Researcher: A tryptophan sits in a proline-rich loop at this site on CheW, a chemotaxis protein from Thiofilum. The binder is a nanobody, numbered sequentially rather than by an antibody scheme.

The target, possibly a single domain: MSVETASANVVSSTTPLTQFYYQVGTHALLLEPDTLAEVLMQVSHSPLPFPPNWCKGLVAVRGDFYPLVDMHYILYGQTSTLQNPKLLWLKPAHSSAIVITCDSYPKALKFDNSPTPSTHDAPLPSWIHGVIHYNDKTLLLADHQTLIQRLMQATHL

The starting nanobody: QVQLQESGGGLVQAGGSLRLTCALSERISDLLAVGWFRQPPGKEREFVASLQTATSTTHYTDSVKGRFTISRDNAENTLYLQMNSLKTEDTAVYYCAAALSPGGASPDDYDYWGQGTQVTVSS

Computed backbone of the complex, before any changes:
């Protein structure tokens, strides 16, 4: 896994919490601590006949096939225009894995304490539990297990 | 099963306004996208507007930008289309649509559809 760590000189009486986020357009998504994540380098993907618009095909990872999910389509309803999207394999604790596209390699944030979701004026879907504001960043508290369940229900697979 | 029921259509003079309402049987928060489509006389169903529930991002077909507004009321479980400065070319049957998967401008993205409401714009 390839990650970038935010530089911080922190002196604290609490154990720092390190969590990772990935960027999709103007939004960042925070990875759940119990979701496994792996950056995929130089993998090919295979097209599907008649795929859902969110699905860019299948990616082979160590002999298994996973759907390639266009996270720009998930968030914005439009296909990403990125020339070189990054691929991230995600495995929530209690669901199947997927491969997602994102704008850049995941980055680490170090929290002094467990982050508290801020008040949010706009309604949120069930797969986003809240929003965190931390150092100039606005992070979505994603529930990737619920997202994957929704995507699999829609394909009736 | 998501059931959708449109209302608010009718006859209106060009330059007038209408607000379409879509009542949904499922909570909008449990959907990934909602939208409006229309079918003009003798033409195929075409995209009007969509709303992505994750980000509240809205999209509009070019011919309605600045005149139509998609919005929602999650407490009332209702989707709206405010149509202002109506033109005769806006005459169509309007359909609301809902998706359990992400939805864009393609009708194939939407799993559930209403029965439609007629909007007729006279000159």
């Amino acid at each position: 896994m390839s990650v970038e760590t935010a530089s911080a000189n922190v002196v604290s009486s609490t154990t720092p919490l390190t969590q990772f986020y990935y960027q999709v357009g103007t939004h960042a998504l925070l990875l759940e601590p119990d979701t496994l994540a792996e950056v995929l380098m130089q993998v090919s993907h295979s097209p599907l006949p008649f795929p859902p618009n969110w699905c860019k095909g299948l990616v082979a990872v160590r002999g298994d096939f996973y759907p390639l999910v266009d996270m720009h389509y998930i968030l914005y309803g439009q296909t990403s225009t990125l020339q070189n999207p990054k691929l991230l394999w995600l495995k929530p604790a209690h669901s199947s894995a997927i491969v997602i596209t994102c704008d850049s390699y995941p980055k680490a944030l170090k929290f002094d304490n467990s982050p508290t979701p801020s008040t949010h004026d706009a309604p949120l879907p069930s797969w986003i539990h809240g929003v965190i504001h931390y150092n100039d960043k606005t992070l979505l508290l994603a529930d990737h297990q619920t997202l994957i369940q929704r995507l699999m229900q829609a394909t009736h697979l | 099963q998501v059931q959708l029921q449109e209302s608010g259509g009718g006859l209106v003079q060009a330059g007038g306004s209408l607000r379409l309402t879509c009542a949904l049987s499922e909570r909008i928060s449990d959907l990934l996208a909602v939208g409006w489509f229309r079918q003009p006389p003798g033409k195929e169903r075409e995209f009007v507007a969509s709303l992505q529930t994750a980000t509240s991002t809205t999209h509009y077909t070019d011919s309605v930008k600045g005149r139509f507004t998609i919005s929602r009321d999650n407490a009332e479980n209702t989707l709206y289309l405010q149509m202002n400065s109506l033109k005769t070319e806006d005459t169509a049957v309007y359909y609301c649509a809902a998706a359990l998967s992400p939805g864009g401008a393609s009708p194939d993205d939407y799993d559930y559809w209403g029965q439609g409401t007629q909007v007729t714009v006279s000159s």

Modeller: That tryptophan is the target's Trp127. All structures and outcomes here are computed, with nothing measured in the lab. Each mutant is compared with the baseline, the best nanobody so far.

Researcher: What about glycine 103 to alanine? This CDR3 glycine grazes the target's Tyr73 and Gly77.

Modeller: The ranking hardly moves, and the baseline stays. With no reliable pose, the methyl group's contacts are unknown.

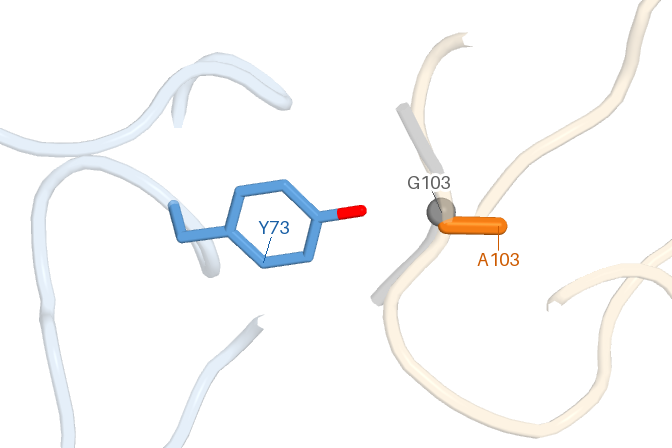
Glycine 103 to alanine near Tyr73, with old side chains gray, new ones orange and target residues blue. Dashes in these pictures mark polar contacts in a single prediction; the text follows the consensus of the predictions, so the two can differ.

Researcher: Take serine 29 to isoleucine, aspartate 30 to serine, leucine 31 to tyrosine and glycine 104 to serine. On the target, these respectively make a backbone hydrogen bond with Ser126, form a salt bridge and backbone bond with Arg150, brush Pro125, and bond through the backbone to Tyr73.

Modeller: The mutant ranks worse, and its pose is uncertain. Losing the salt bridge may matter, but no replacement is isolated.

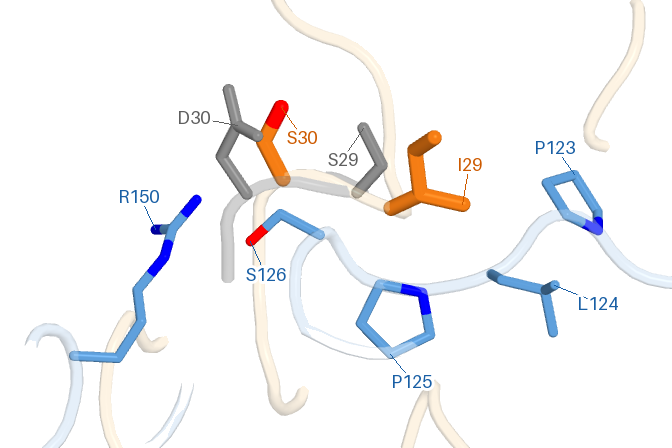
Serine 29 to isoleucine and aspartate 30 to serine, near target Ser126 and Arg150.

Researcher: And aspartate 30 to serine with leucine 31 to glycine, leucine 32 to methionine and threonine 53 to glutamate? Besides the contacts just described, Leu32 skims the target's Trp127, Leu147, Arg150 and Leu151, while Thr53 rests on its Pro125.

Modeller: Together they are expected to hurt. No dependable pose emerges, so the cause stays open.

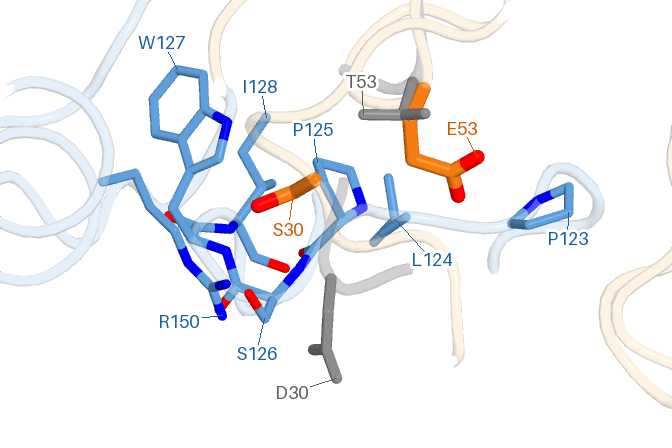
Aspartate 30 to serine and threonine 53 to glutamate, overlaid on the baseline pose near target Arg150 and Pro125.

Researcher: Leucine 32 to aspartate alone, at that same light contact?

Modeller: It is predicted to weaken binding. The pose is unresolved, but a carboxylate probably suits that largely hydrophobic patch poorly, despite the nearby arginine.

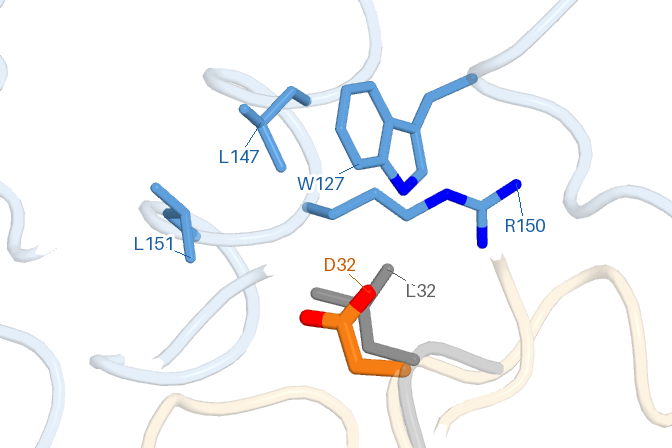
Leucine 32 to aspartate, overlaid on the baseline pose near target Trp127, Leu147, Arg150 and Leu151.

Researcher: In CDR2, threonine 55 to aspartate? Thr55 lies against the target's His27, Leu75 and Tyr76, and hydrogen-bonds to the Leu75 backbone.

Modeller: This ranks worse, without a trustworthy pose. Aspartate lacks threonine's hydroxyl and methyl, so it may forfeit both bond and packing.

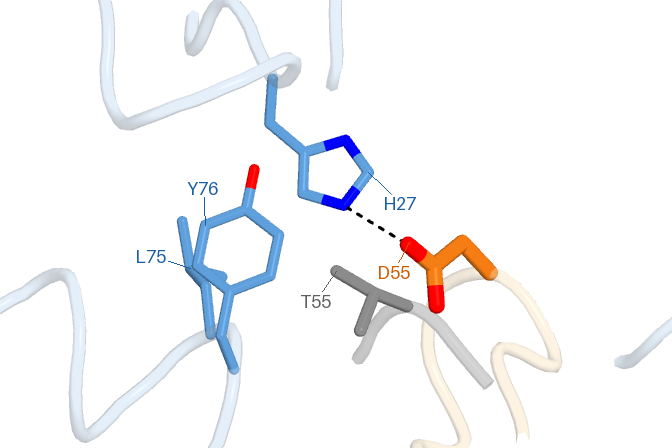
Threonine 55 to aspartate, near target His27, Leu75 and Tyr76.

Researcher: Serine 101 to threonine? The serine just reaches the target's Trp54 and Ala154.

Modeller: The modelled interface improves, making this the baseline. Thr101 packs against both residues, probably thanks to its extra methyl, although the nanobody's His59 loses a hydrogen bond to the target's Gln78.

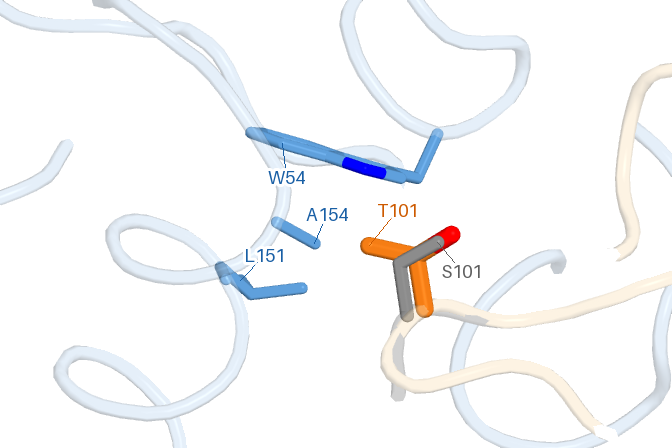
Serine 101 to threonine, near target Trp54, Leu151 and Ala154.

Researcher: Alanine 54 to tyrosine, where the alanine nestles against the target's Leu75 and Trp127?

Modeller: That ranks far worse. No convincing pose is found; the rigid ring may simply not fit.

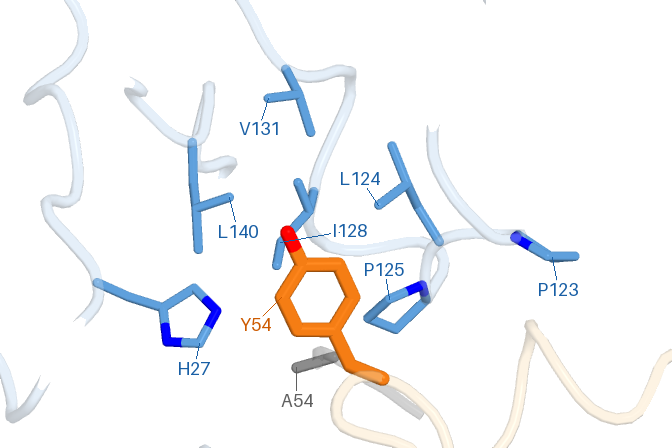
Alanine 54 to tyrosine, near target His27, Pro125 and Ile128.

Researcher: Consider threonine 55 to aspartate, leucine 100 to methionine, glycine 104 to alanine and aspartate 109 to phenylalanine. Thr55 keeps its contacts. Leu100 brushes the target's Arg150 and Ala154, Gly104 its Tyr73 and Gly77, and Asp109 hydrogen-bonds to its Asn53 and Tyr73.

Modeller: The modelled interface deteriorates sharply, leaving no reliable pose. Asp55 already ranks worse alone, and phenylalanine cannot make aspartate's hydrogen bonds, but their shares are unknown.

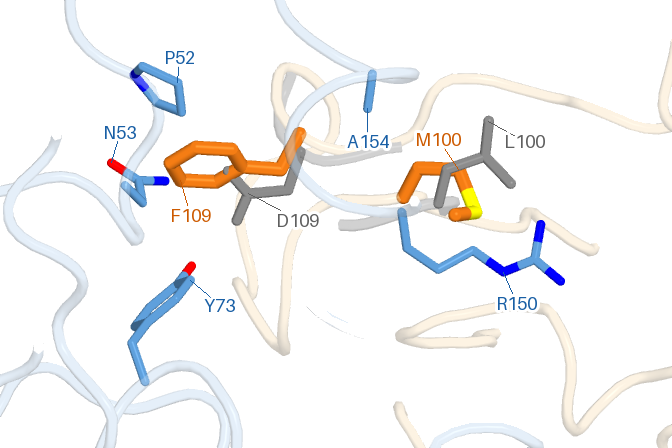
Aspartate 109 to phenylalanine and leucine 100 to methionine, overlaid on the baseline pose near target Asn53, Tyr73 and Arg150.

Researcher: Leucine 32 to phenylalanine? The leucine now makes only glancing contact with the target's Trp127, Leu147 and Leu151.

Modeller: It is predicted to strengthen binding greatly and becomes the baseline. Phe32 presses against the target's Leu147, Arg150 and Leu151, apparently filling hydrophobic space that leucine leaves open. The nanobody's His59 regains its bond, while its Ser29 loses the backbone bond.

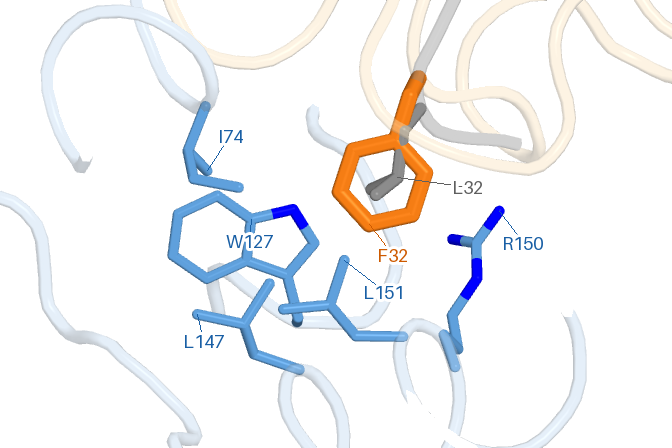
Leucine 32 to phenylalanine, near target Trp127, Leu147, Arg150 and Leu151.

Researcher: How about leucine 31 to methionine, threonine 53 to valine, glycine 103 to alanine and aspartate 109 to glutamate? Leu31 grazes the target's Arg150, Thr53 its Pro123 and Pro125, and Gly103 its Tyr73 and Gly77. Asp109 bonds to its Asn53 and Tyr73.

Modeller: This mutant ranks better, and all four carry forward. Val53 packs on Pro125, and Glu109 keeps both bonds while leaning on Tyr73. Met31 and Ala103 remain peripheral. The added packing may help, though no single replacement can take credit.

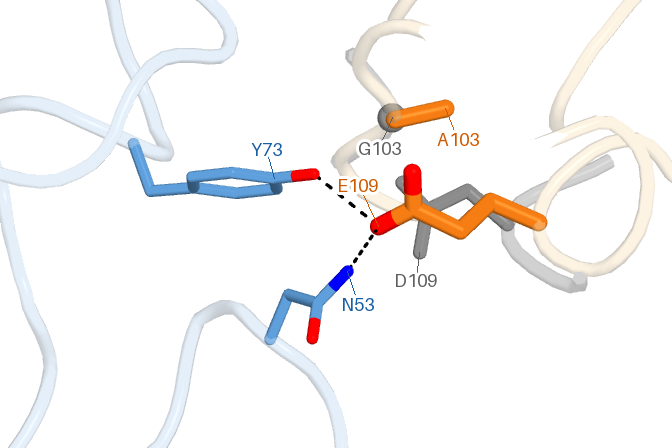
Aspartate 109 to glutamate and glycine 103 to alanine, near target Asn53 and Tyr73.

Researcher: Threonine 55 to methionine, with the threonine still packed and bonded as before?

Modeller: It is expected to hurt. Met55 keeps the packing and reaches the target's Leu140, but loses the bond to Leu75. As with aspartate, the missing hydroxyl is a likely reason.

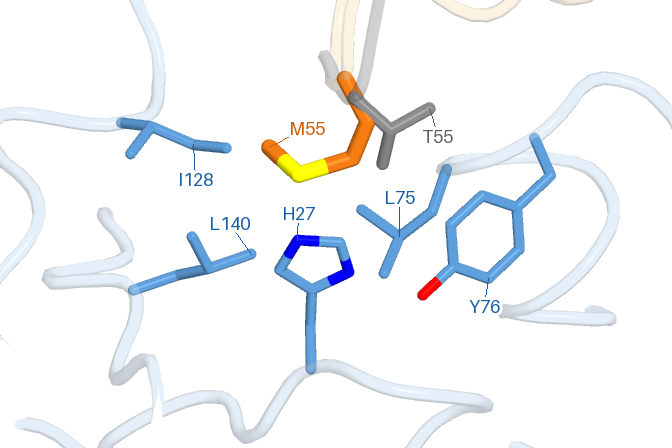
Threonine 55 to methionine, near target His27, Leu75, Tyr76 and Leu140.

Researcher: Suppose we combine phenylalanine 32 to leucine, threonine 55 to serine, leucine 100 to methionine and alanine 103 to leucine. Phe32 now sits against the target's Trp127, Leu147 and Arg150. Thr55 is unchanged, Leu100 skims that arginine, and Ala103 skims the target's Tyr73 and Gly77.

Modeller: The mutant ranks far worse and cannot be placed with confidence. Giving up the phenylalanine plausibly contributes, but the other replacements may too.

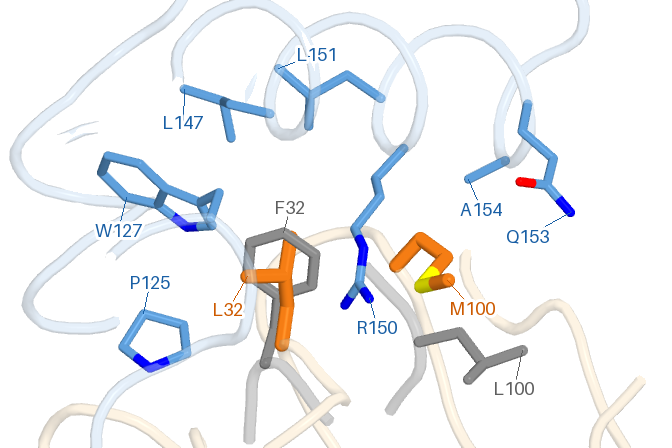
Phenylalanine 32 to leucine and leucine 100 to methionine, near target Trp127, Leu147 and Arg150.

Researcher: Alanine 54 to leucine? Here the alanine lightly touches the target's Leu75, Pro125, Trp127 and Ile128.

Modeller: The ranking is about level, so the baseline stands. Leu54 packs against the last three, but the nanobody's Val53 loses its packing on Pro125, perhaps cancelling the gain. Leucine seems to fit where the longer tyrosine may not.

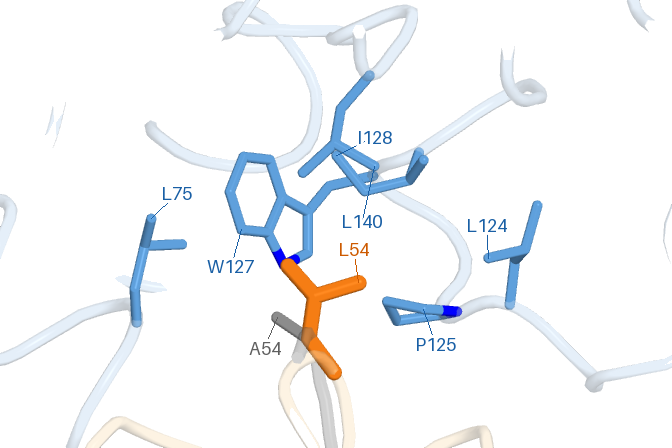
Alanine 54 to leucine, near target Pro125, Trp127 and Ile128.

Researcher: Phenylalanine 32 to tyrosine, adding a hydroxyl to the ring that meets the target's Trp127, Leu147 and Arg150?

Modeller: The modelled interface deteriorates. Tyr32 retains Leu147 and Arg150 but no longer packs on Trp127. Like aspartate's charge, the hydroxyl is probably too polar here.

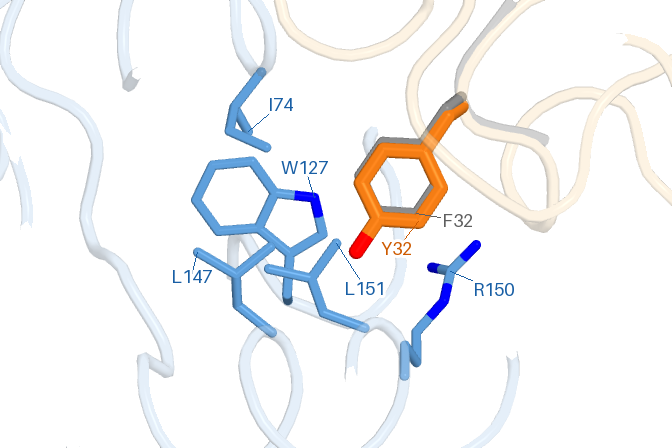
Phenylalanine 32 to tyrosine, near target Trp127, Leu147 and Arg150.

Researcher: Alanine 103 to histidine, at the fringe of the target's Tyr73 and Gly77?

Modeller: This is predicted to weaken binding substantially. His103 makes the same faint contacts, and the nanobody's Glu109 stops packing on Tyr73. That hardly explains so large a drop.

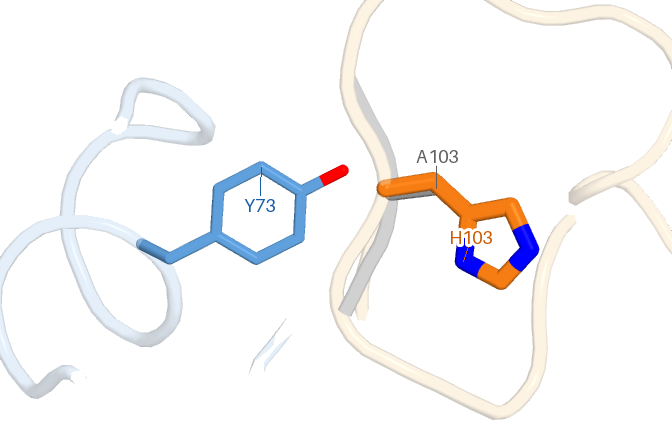
Alanine 103 to histidine, near target Tyr73.

Researcher: Leucine 100 to tryptophan, where the leucine only brushes the target's Arg150?

Modeller: It ranks much the same and is not kept. Trp100 packs on Arg150, bonds to it through the backbone, and hydrogen-bonds to the target's Gln153. Why these contacts bring no gain is unclear.

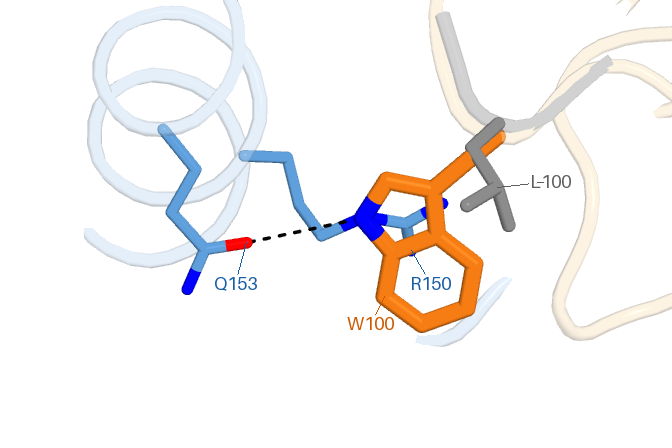
Leucine 100 to tryptophan, near target Arg150 and Gln153.

Researcher: Glutamate 109 to isoleucine? The glutamate bonds to the target's Asn53 and Tyr73 and leans on that tyrosine.

Modeller: It is expected to hurt badly. Ile109 merely packs against Asn53, and the pose shifts. The two lost hydrogen bonds probably help anchor CDR3.

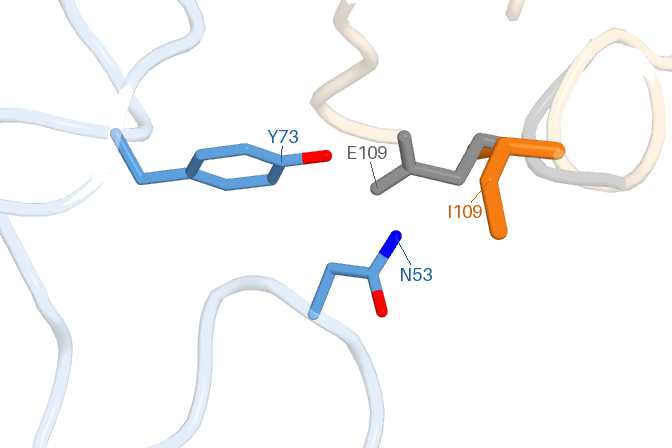
Glutamate 109 to isoleucine, near target Asn53 and Tyr73.

Researcher: Which design is best overall?

Modeller: The baseline carrying Met31, Phe32, Val53, Thr101, Ala103 and Glu109. It ranks far better than the start, with a confidently predicted interface.

Its sequence: QVQLQESGGGLVQAGGSLRLTCALSERISDMFAVGWFRQPPGKEREFVASLQVATSTTHYTDSVKGRFTISRDNAENTLYLQMNSLKTEDTAVYYCAAALTPAGASPDEYDYWGQGTQVTVSS

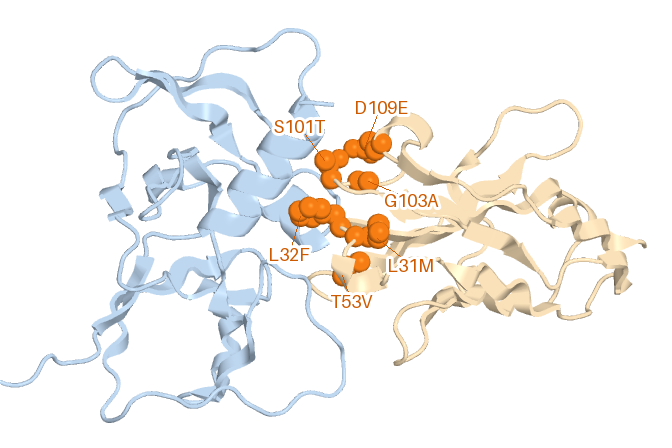
The whole final complex, with the target pale blue, the nanobody pale orange and side chains that differ from the start as orange spheres.

Researcher: What does this target want from a binder?

Modeller: The predictions favor a nonpolar aromatic ring at nanobody position 32, against the target's Trp127, Leu147 and Arg150. They favor threonine at 55, bonding to the target's Leu75 backbone, threonine at 101 against its Ala154, and a carboxylate at 109 for its Asn53 and Tyr73. The nanobody's Pro102, packed among the target's Trp54, Tyr73, Ile74 and Leu151, and its His59, bonded to Tyr76 and Gln78, also carry the modelled interface, though neither is varied.

They disfavor polar groups at nanobody position 32, tyrosine at 54, aspartate or methionine at 55, histidine at 103, where glycine or alanine serves, and a hydrophobic side chain at 109.